Side-chain replacements in a minibinder against a TIGR02647 family protein

The binder covers a short strand of the target, the loops on either side of it, and nearby residues from a helix and a further loop. The target is a TIGR02647 family protein from Pseudomonadota, and the binder is an 80-residue minibinder. All structures and outcomes here are computed predictions, not measurements.

Target sequence: MPYTPDLVHELNTLIRFDLETSQHGIKVHKTADPEVIAAVSRLHAKGLLTQVDGGYLTGLGRDAAEAAQALLTILTSSSTATATS

Starting binder: SNPFANLSEKELKEIAKKIFKKLGEKGTLELIKEIAAAIPEDRGFIYIISDPEDAINVLADLIKRAPEEKARLVRAILAQ

This is the structural model for those sequences.
């Protein structure tokens, strides 16, 4: 199954960035769920985030976040309307 | 000064739980953003929050480190 739990945690992290305004960084608090801490660390290792505990999206990270948001929008739509790129 | 700065972790979590009860999840997340924006080390970052306990823990940490004006906001919310 290609959308493993680990990848789902990474996708959920990526969609937290607000792509409509100036990009803000993210932080993972030390008491967060271990799966979330680990997901953020994996995104950093993949070159999508600037810091092991979050930071900012890289150029590749922005591409991934845009794709993740577009997919989420399509999958959660209750109509035939689709996002226009 | 911040009257919450010398409270224990347990006391801060209890305060954060009361705020969560008063504001709900959405209101708590907005308060987290507002306090974090006033702290130099946190400014420009958004906390990843997965569930209510996570929100409570983050809020408790921020209340401890809040500047005076945000501590006054917290006290006002508790008084409601």
């Amino acid at each position: 199954m290609p959308y493993t739990p680990d990848l789902v945690h990474e996708l959920n992290t990526l969609i937290r960035f607000d792509l409509e305004t100036s990009q803000h960084g993210i932080k993972v608090h030390k008491t967060a769920d271990p799966e979330v801490i680990a997901a953020v660390s994996r995104l950093h290792a993949k070159g999508l985030l600037t810091q092991v505990d979050g930071g900012y999206l890289t150029g590749l990270g922005r591409d991934a976040a845009e794709a993740a948001q577009a997919l989420l929008t399509i999958l959660t739509s209750s109509s035939t309307a689709t996002a226009t790129s | 000064s911040n009257p919450f700065a010398n409270l224990s972790e347990k006391e801060l979590k209890e305060i954060a739980k009361k705020i969560f009860k008063k504001l709900g999840e959405k209101g708590t997340l907005e308060l987290i953003k507002e306090i974090a924006a006033a702290i130099p080390e946190d400014r420009g970052f958004i906390y990843i929050i997965s569930d209510p306990e996570d929100a409570i823990n983050v809020l408790a940490d921020l209340i401890k480190r809040a500047p005076e004006e945000k501590a006054r906001l917290v006290r006002a919310i508790l008084a409601q």

The binder's strand pairs with the target's, with Gly44, Ile46 and Ile48 making backbone hydrogen bonds to target Gly25 and Lys27. The binder's third helix lies against target His29, Thr31 and Ala32. Every replacement is in the binder, and each variant is compared with its parent, the best design so far.

Asp42 to Trp with Phe45 to Val is predicted to destabilize the complex greatly. In the parent, loop residue Asp42 forms a salt bridge with target Lys27, while strand residue Phe45 rests against target Gly25, Ile26, Lys27 and Tyr56. The variant cannot be placed reliably. Losing either the charge or the broad nonpolar surface could be responsible.

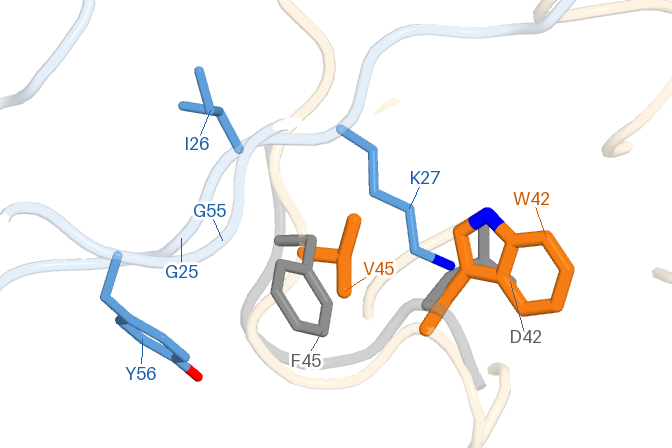
Asp42 to Trp and Phe45 to Val on the parent's pose near target Lys27 and Tyr56, with old side chains gray, new ones orange and target residues blue. Here and below, any dashes link polar atoms that lie close in one sampled model; the text counts only contacts that most of the models share.

With Asp54 to Phe, the modelled interaction gets much weaker. Asp54, in the third helix, touches target Ala32, and no dependable arrangement emerges after the replacement. A bulky ring probably fits poorly where a small polar group meets the target loop.

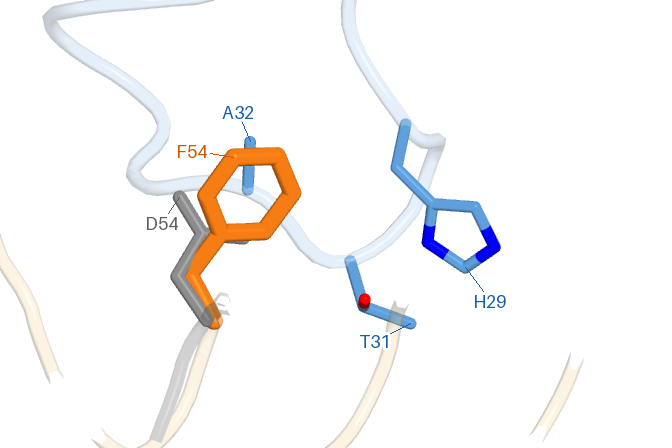
Asp54 to Phe, overlaid on the parent's pose beside target His29, Thr31 and Ala32.

Phe45 to Lys is predicted to destabilize the complex severely. The binder no longer has a well-defined position. The target patch running from Gly25 to Lys27 and across to Tyr56 seems to prefer nonpolar cover, and a lysine would also bring positive charge near target Lys27.

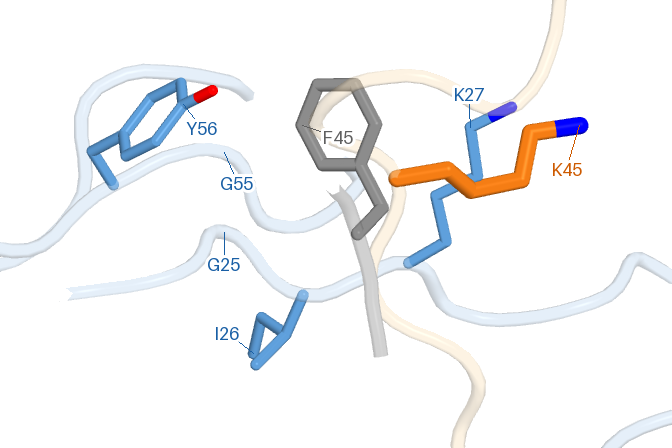
Phe45 to Lys on the parent's pose, with target Ile26, Lys27 and Tyr56.

Combining Phe45 to Thr with Val58 to His makes the modelled interaction far weaker. Threonine offers the target strand much less surface than phenylalanine, and histidine puts a polar ring where Val58, in the third helix, meets target His29. The variant's docking is uncertain, and the two effects cannot be separated.

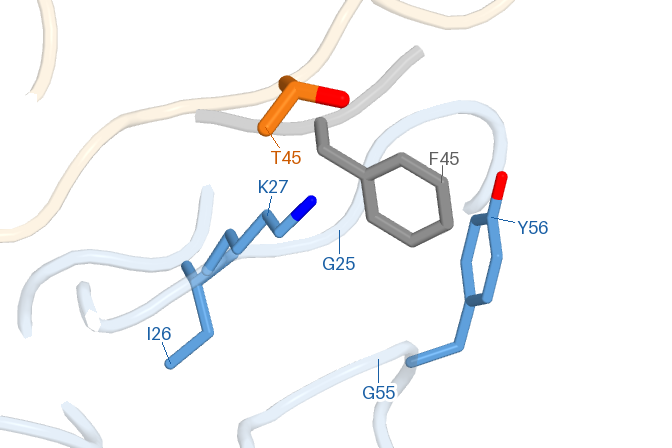
Phe45 to Thr beside target Gly25, Ile26, Lys27 and Tyr56.

Ala55 to Met with Glu69 to Ser is predicted to stabilize the complex greatly. These positions, in the third and fourth helices, have no consistent target contact before or after. Elsewhere, binder Ser50 now lies against target Ala32 and Asp33 and hydrogen-bonds to the Asp33 backbone. One or both replacements may help indirectly by settling that binder loop. This variant becomes the parent.

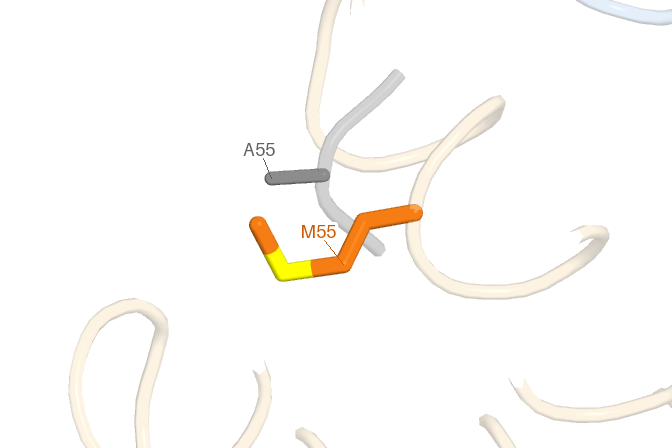
Ala55 to Met, with no target residue close enough to draw.

The modelled interaction gets weaker with Ser50 to Asp and Asp54 to Asn. Asp50 trades serine's contacts with target Ala32 and Asp33 for a salt bridge to target Arg16. Asn54 still touches target Ala32 but lacks the hydrogen bonds that the parent's Asp54 makes to target Thr31 and the Ala32 backbone. Binder Asp61 gains a hydrogen bond to target His29, yet the gains apparently fall short of the losses.

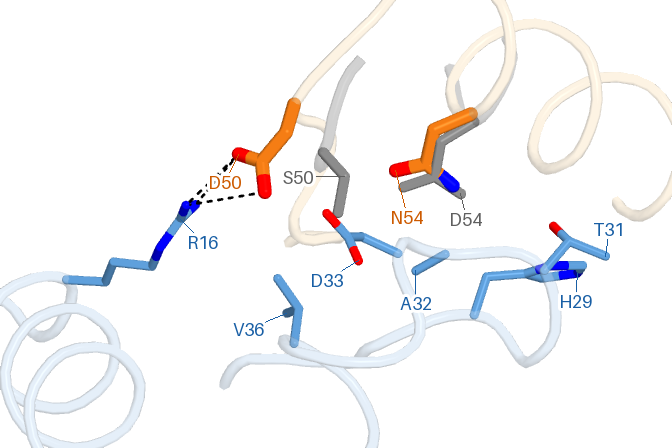
Ser50 to Asp and Asp54 to Asn among target Arg16, Thr31, Ala32 and Asp33.

Glu41 to Tyr with Gly44 to Ser leaves the modelled interaction much weaker. Both loop residues bond through their backbones in the parent, Glu41 to target Lys27 and Gly44 to target Gly25. The variant has no trustworthy placement. Glycine may allow a turn that serine resists, though the tyrosine could also contribute.

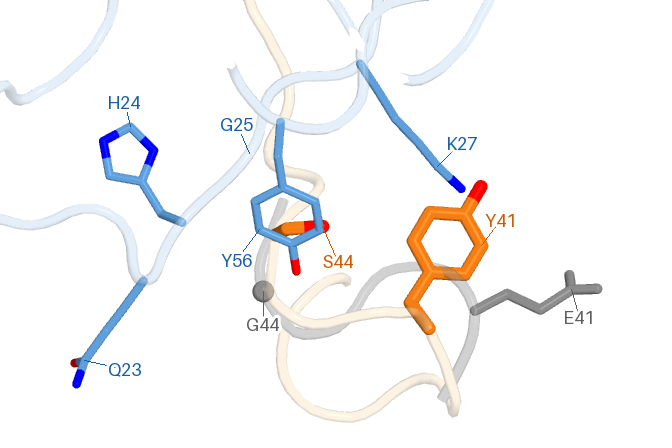
Glu41 to Tyr and Gly44 to Ser on the parent's pose, near target Gly25, Lys27 and Tyr56.

Gly44 to Tyr with Tyr47 to Val is predicted to destabilize the complex sharply. A large ring replaces the glycine paired with target Gly25, while the binder strand loses the ring that lies along target Lys27. Either could upset strand pairing, but the resulting geometry is too uncertain to tell.

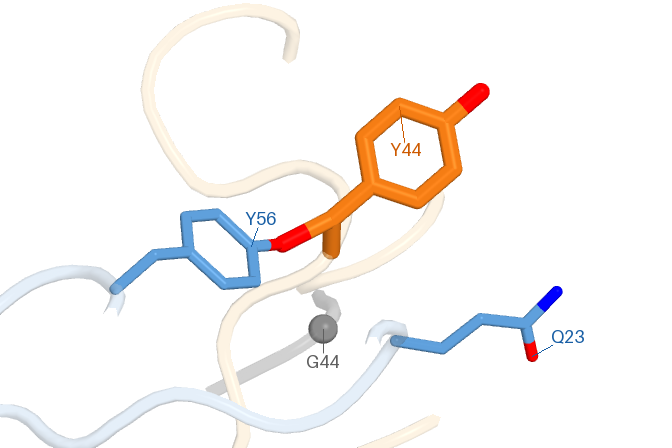
Gly44 to Tyr beside target Gln23 and Tyr56.

After Ile49 to Thr, the modelled interaction is far weaker. Either side chain only grazes target Arg16, so direct contact explains little. However, neighbouring binder Ser50 loses its hold on target Ala32 and Asp33, suggesting that the larger, nonpolar isoleucine supports the shape of this loop.

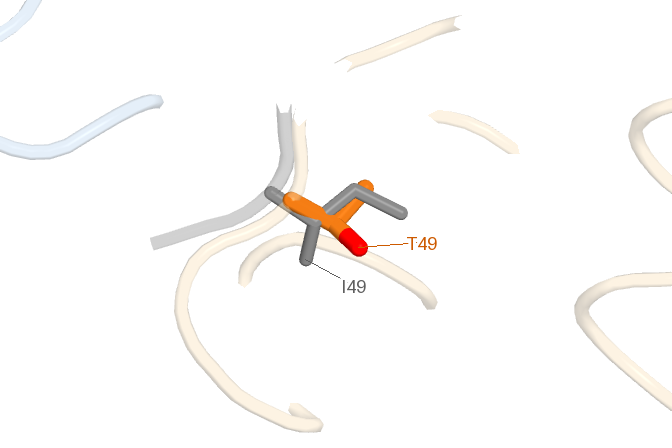
Ile49 to Thr, with no target residue within drawing range.

Ile46 to Leu is predicted to destabilize the complex. This strand position keeps its contact with target His24 and its backbone bonds to target Gly25 and Lys27. Binder Asp61 gains contact with target His29, but Ser50 again disengages. Beta-branched isoleucine favors strand geometry and may position the following loop better.

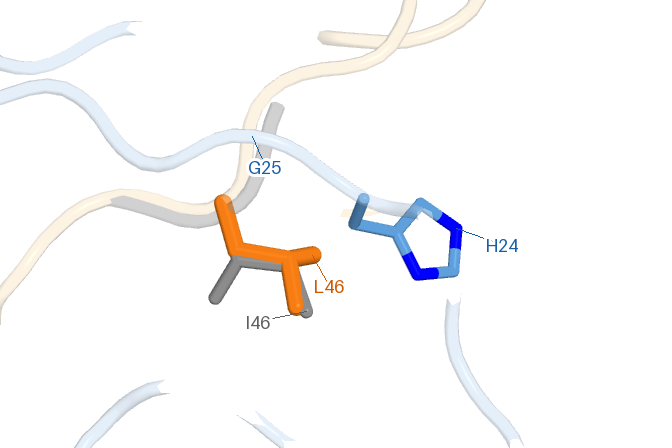
Ile46 to Leu next to target His24 and Gly25.

Pairing Phe45 to Leu with Asp54 to His weakens the modelled interaction greatly. Leu45 covers the same target residues as phenylalanine, whereas His54 stays against target Thr31 and Ala32 without aspartate's hydrogen bonds. Binder Glu41 and Ser50 also lose their bonds to target Lys27 and Asp33, respectively. The contacts point toward position 54, although this variant does not isolate it.

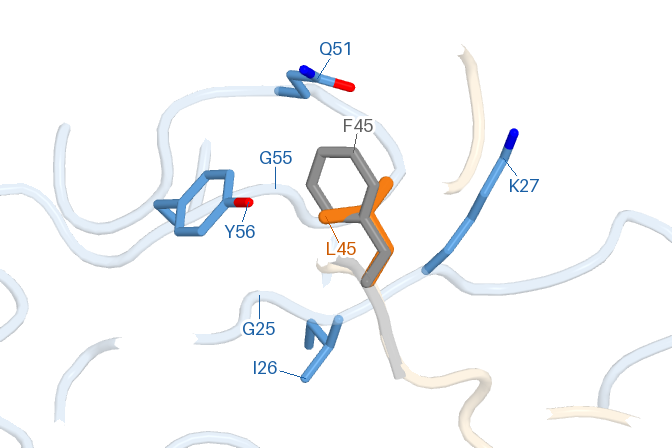
Phe45 to Leu with target Ile26, Lys27, Gln51 and Tyr56.

With Leu29 to Gln, the modelled interaction gets stronger. Neither side chain at this second-helix position makes lasting contact with the target. Binder Asp61 now rests against target His29, but the contacts do not show how the replacement brings that about. Gln29 is carried forward in the new parent.

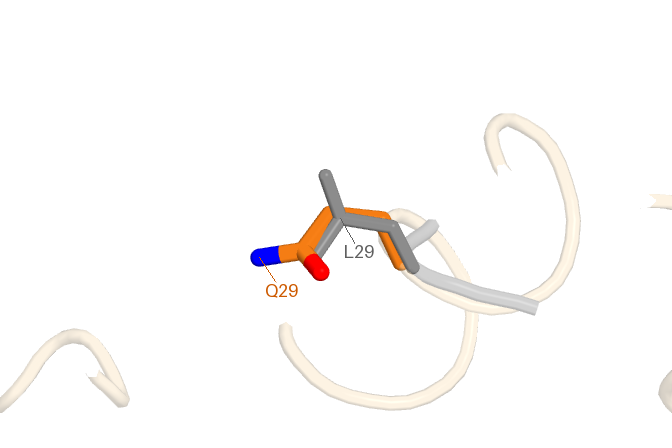
Leu29 to Gln, with no target residue near enough to show.

Ile48 to Val with Asp54 to Leu is predicted to destabilize the complex severely. In the parent, loop residue Ile48 nestles among target Arg16, Ile26 and Val28. Valine would fill less of that space, and a leucine side chain cannot reproduce Asp54's hydrogen bonds. Either loss might explain why no reliable binding mode appears.

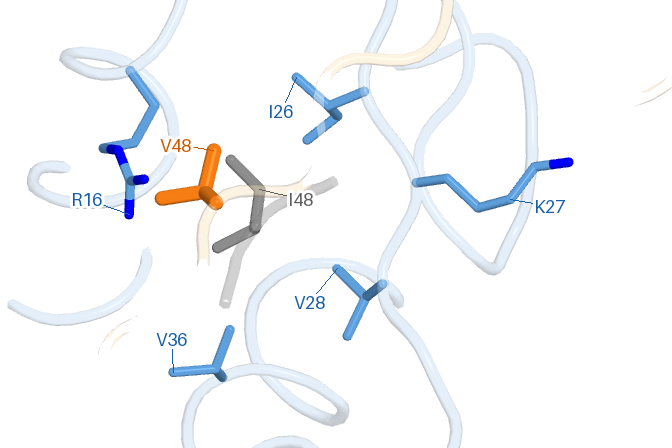
Ile48 to Val on the parent's pose, among target Arg16, Ile26 and Val28.

Phe45 to Leu alone is predicted to stabilize the complex. Leucine retains contact with target Gly25, Ile26, Lys27, Gly55 and Tyr56, so this patch does not need an aromatic ring. Binder Glu41 loses its backbone bond to target Lys27 and binder Arg65 approaches that like-charged lysine, neither of which explains the gain. His54 now looks the likelier problem in the earlier pair, though the parents differ at position 29. Leu45 joins the parent.

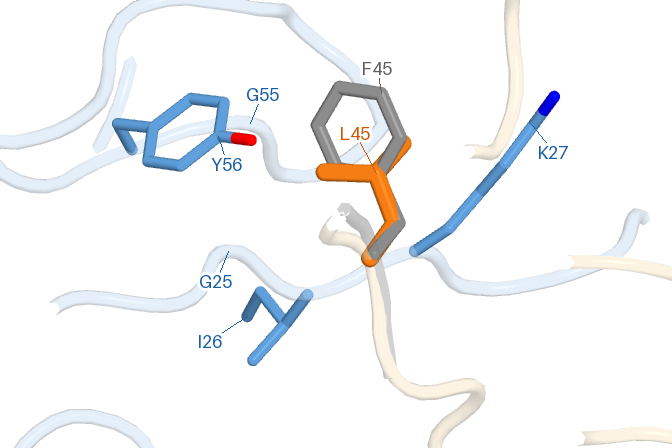
Phe45 to Leu against target Gly25, Ile26, Lys27, Gly55 and Tyr56.

Asp61 to Leu makes the modelled interaction much weaker. Asp61, in the third helix, lies against target His29. With leucine the binder docks differently, and the new side chain only brushes target Asp18 and His24. A small polar group probably suits the histidine better.

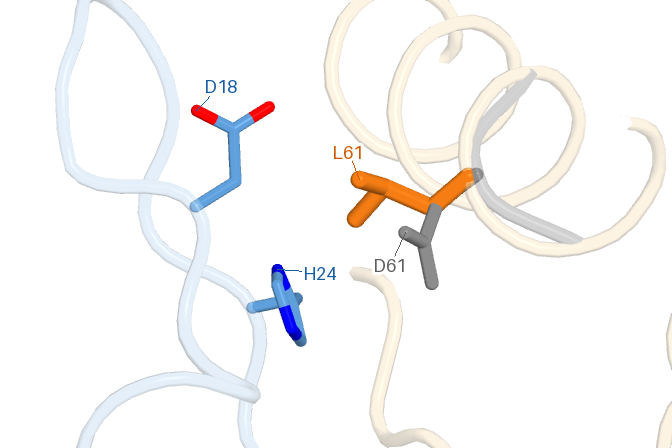
Asp61 to Leu near target Asp18 and His24, with the parent laid onto the variant's pose.

Leu45 to Tyr is predicted to destabilize the complex. Tyrosine covers the same patch and adds a hydrogen bond to target Gln51. Binder Glu41 regains its bond to target Lys27, binder Tyr47 meets target His29, and binder Arg65 no longer sits close to Lys27. These apparently helpful changes do not explain the outcome. Leucine may simply fit better than an aromatic ring.

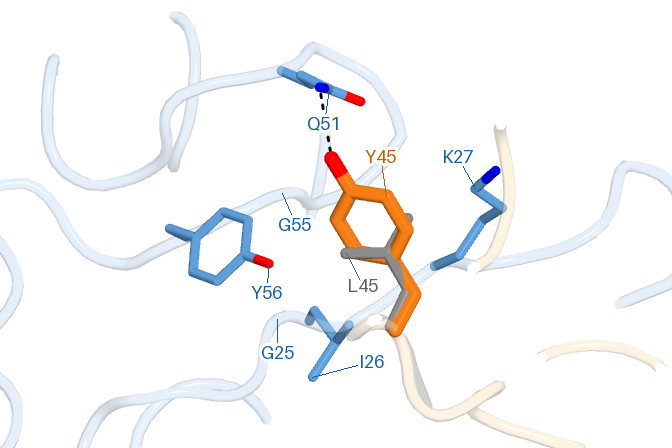
Leu45 to Tyr beside target Lys27, Gln51 and Tyr56.

With Gly44 to Ser and Val58 to Tyr, the modelled interaction gets far weaker. Serine may strain the backbone that pairs with target Gly25, and tyrosine may crowd target His29. As in the other variants lacking Gly44, the binder's position is unresolved and a second replacement obscures the cause.

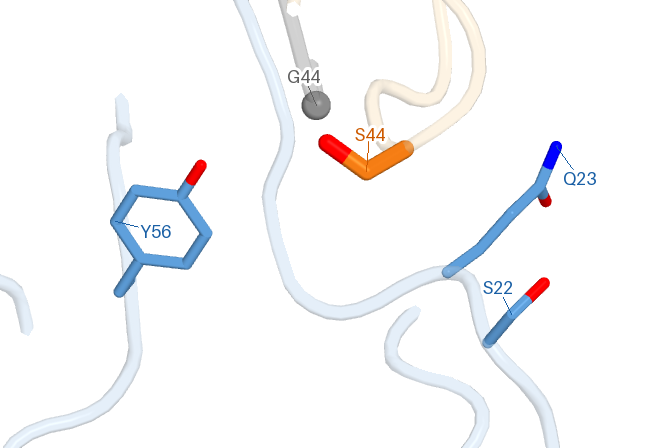
Gly44 to Ser near target Ser22, Gln23 and Tyr56.

Ile48 to Met is predicted to destabilize the complex greatly. Methionine keeps the contacts with target Arg16, Ile26 and Val28 and the backbone bond to Lys27, and also reaches target Thr13. Binder Tyr47 gains contact with target His29, while binder Asp54 sits less snugly against target Thr31. A longer, flexible chain seems a poor substitute for isoleucine's compact shape.

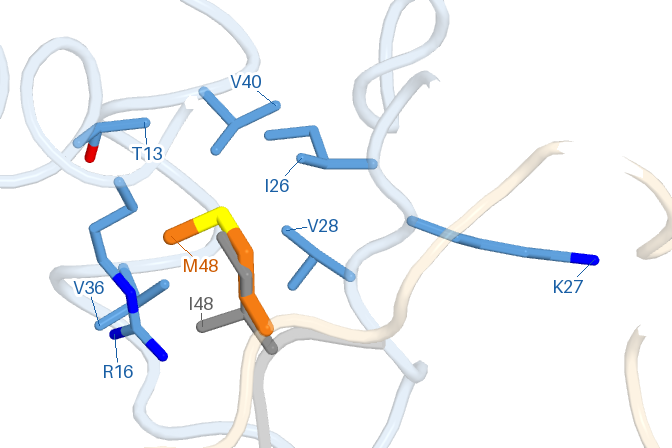
Ile48 to Met among target Thr13, Arg16, Ile26 and Val28.

The modelled interaction becomes much weaker with Ile48 to Leu. Leucine keeps the backbone bond to target Lys27 and touches target Arg16 and Ile26, but misses Val28. Binder Tyr47 gains target His29, while Ser50 lets go of target Ala32 and Asp33. Since the two side chains are the same size, branching probably makes the difference.

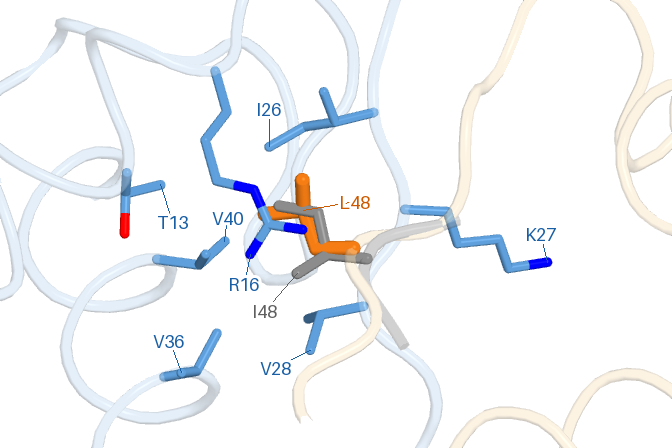
Ile48 to Leu with target Arg16, Ile26, Lys27 and Val28.

The best design carries Leu29 to Gln, Phe45 to Leu, Ala55 to Met and Glu69 to Ser. Its interface is confidently predicted, and its modelled interaction is far stronger than that of the starting binder.

Final binder: SNPFANLSEKELKEIAKKIFKKLGEKGTQELIKEIAAAIPEDRGLIYIISDPEDMINVLADLIKRAPESKARLVRAILAQ

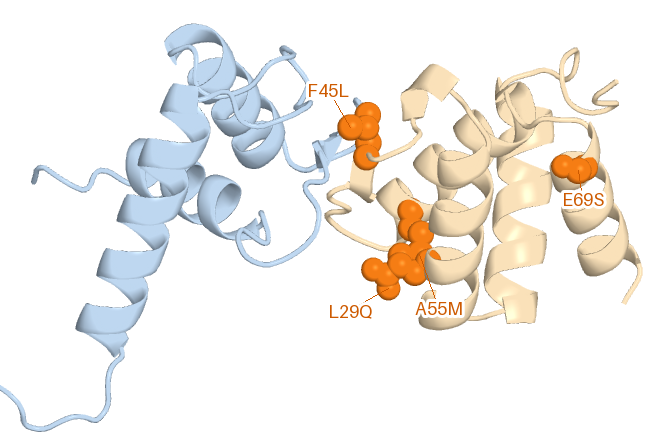
The whole final complex, with the target pale blue, the binder pale orange and side chains that differ from the start as orange spheres.

The predictions favor a binder that pairs its backbone with target Gly25 and Lys27 and supports that pairing with closely fitting nonpolar side chains. Leucine does best at binder position 45, ahead of phenylalanine and tyrosine, while lysine does very poorly. Isoleucine is preferred at 46, and strongly so at 48 and 49. Binder Asp42, Gly44, Tyr47 and Val58 seem worth keeping, although each is replaced only in combination.

Along the target loop from His29 to Asp33, the predictions favor the binder's small polar Ser50, Asp54 and Asp61. Away from the interface they favor Gln29 and the pair Met55 and Ser69. They argue against large nonpolar groups at 54 or 61, against even conservative replacements of Ile48, and against changes that pull Ser50 off the target, even when new contacts appear elsewhere.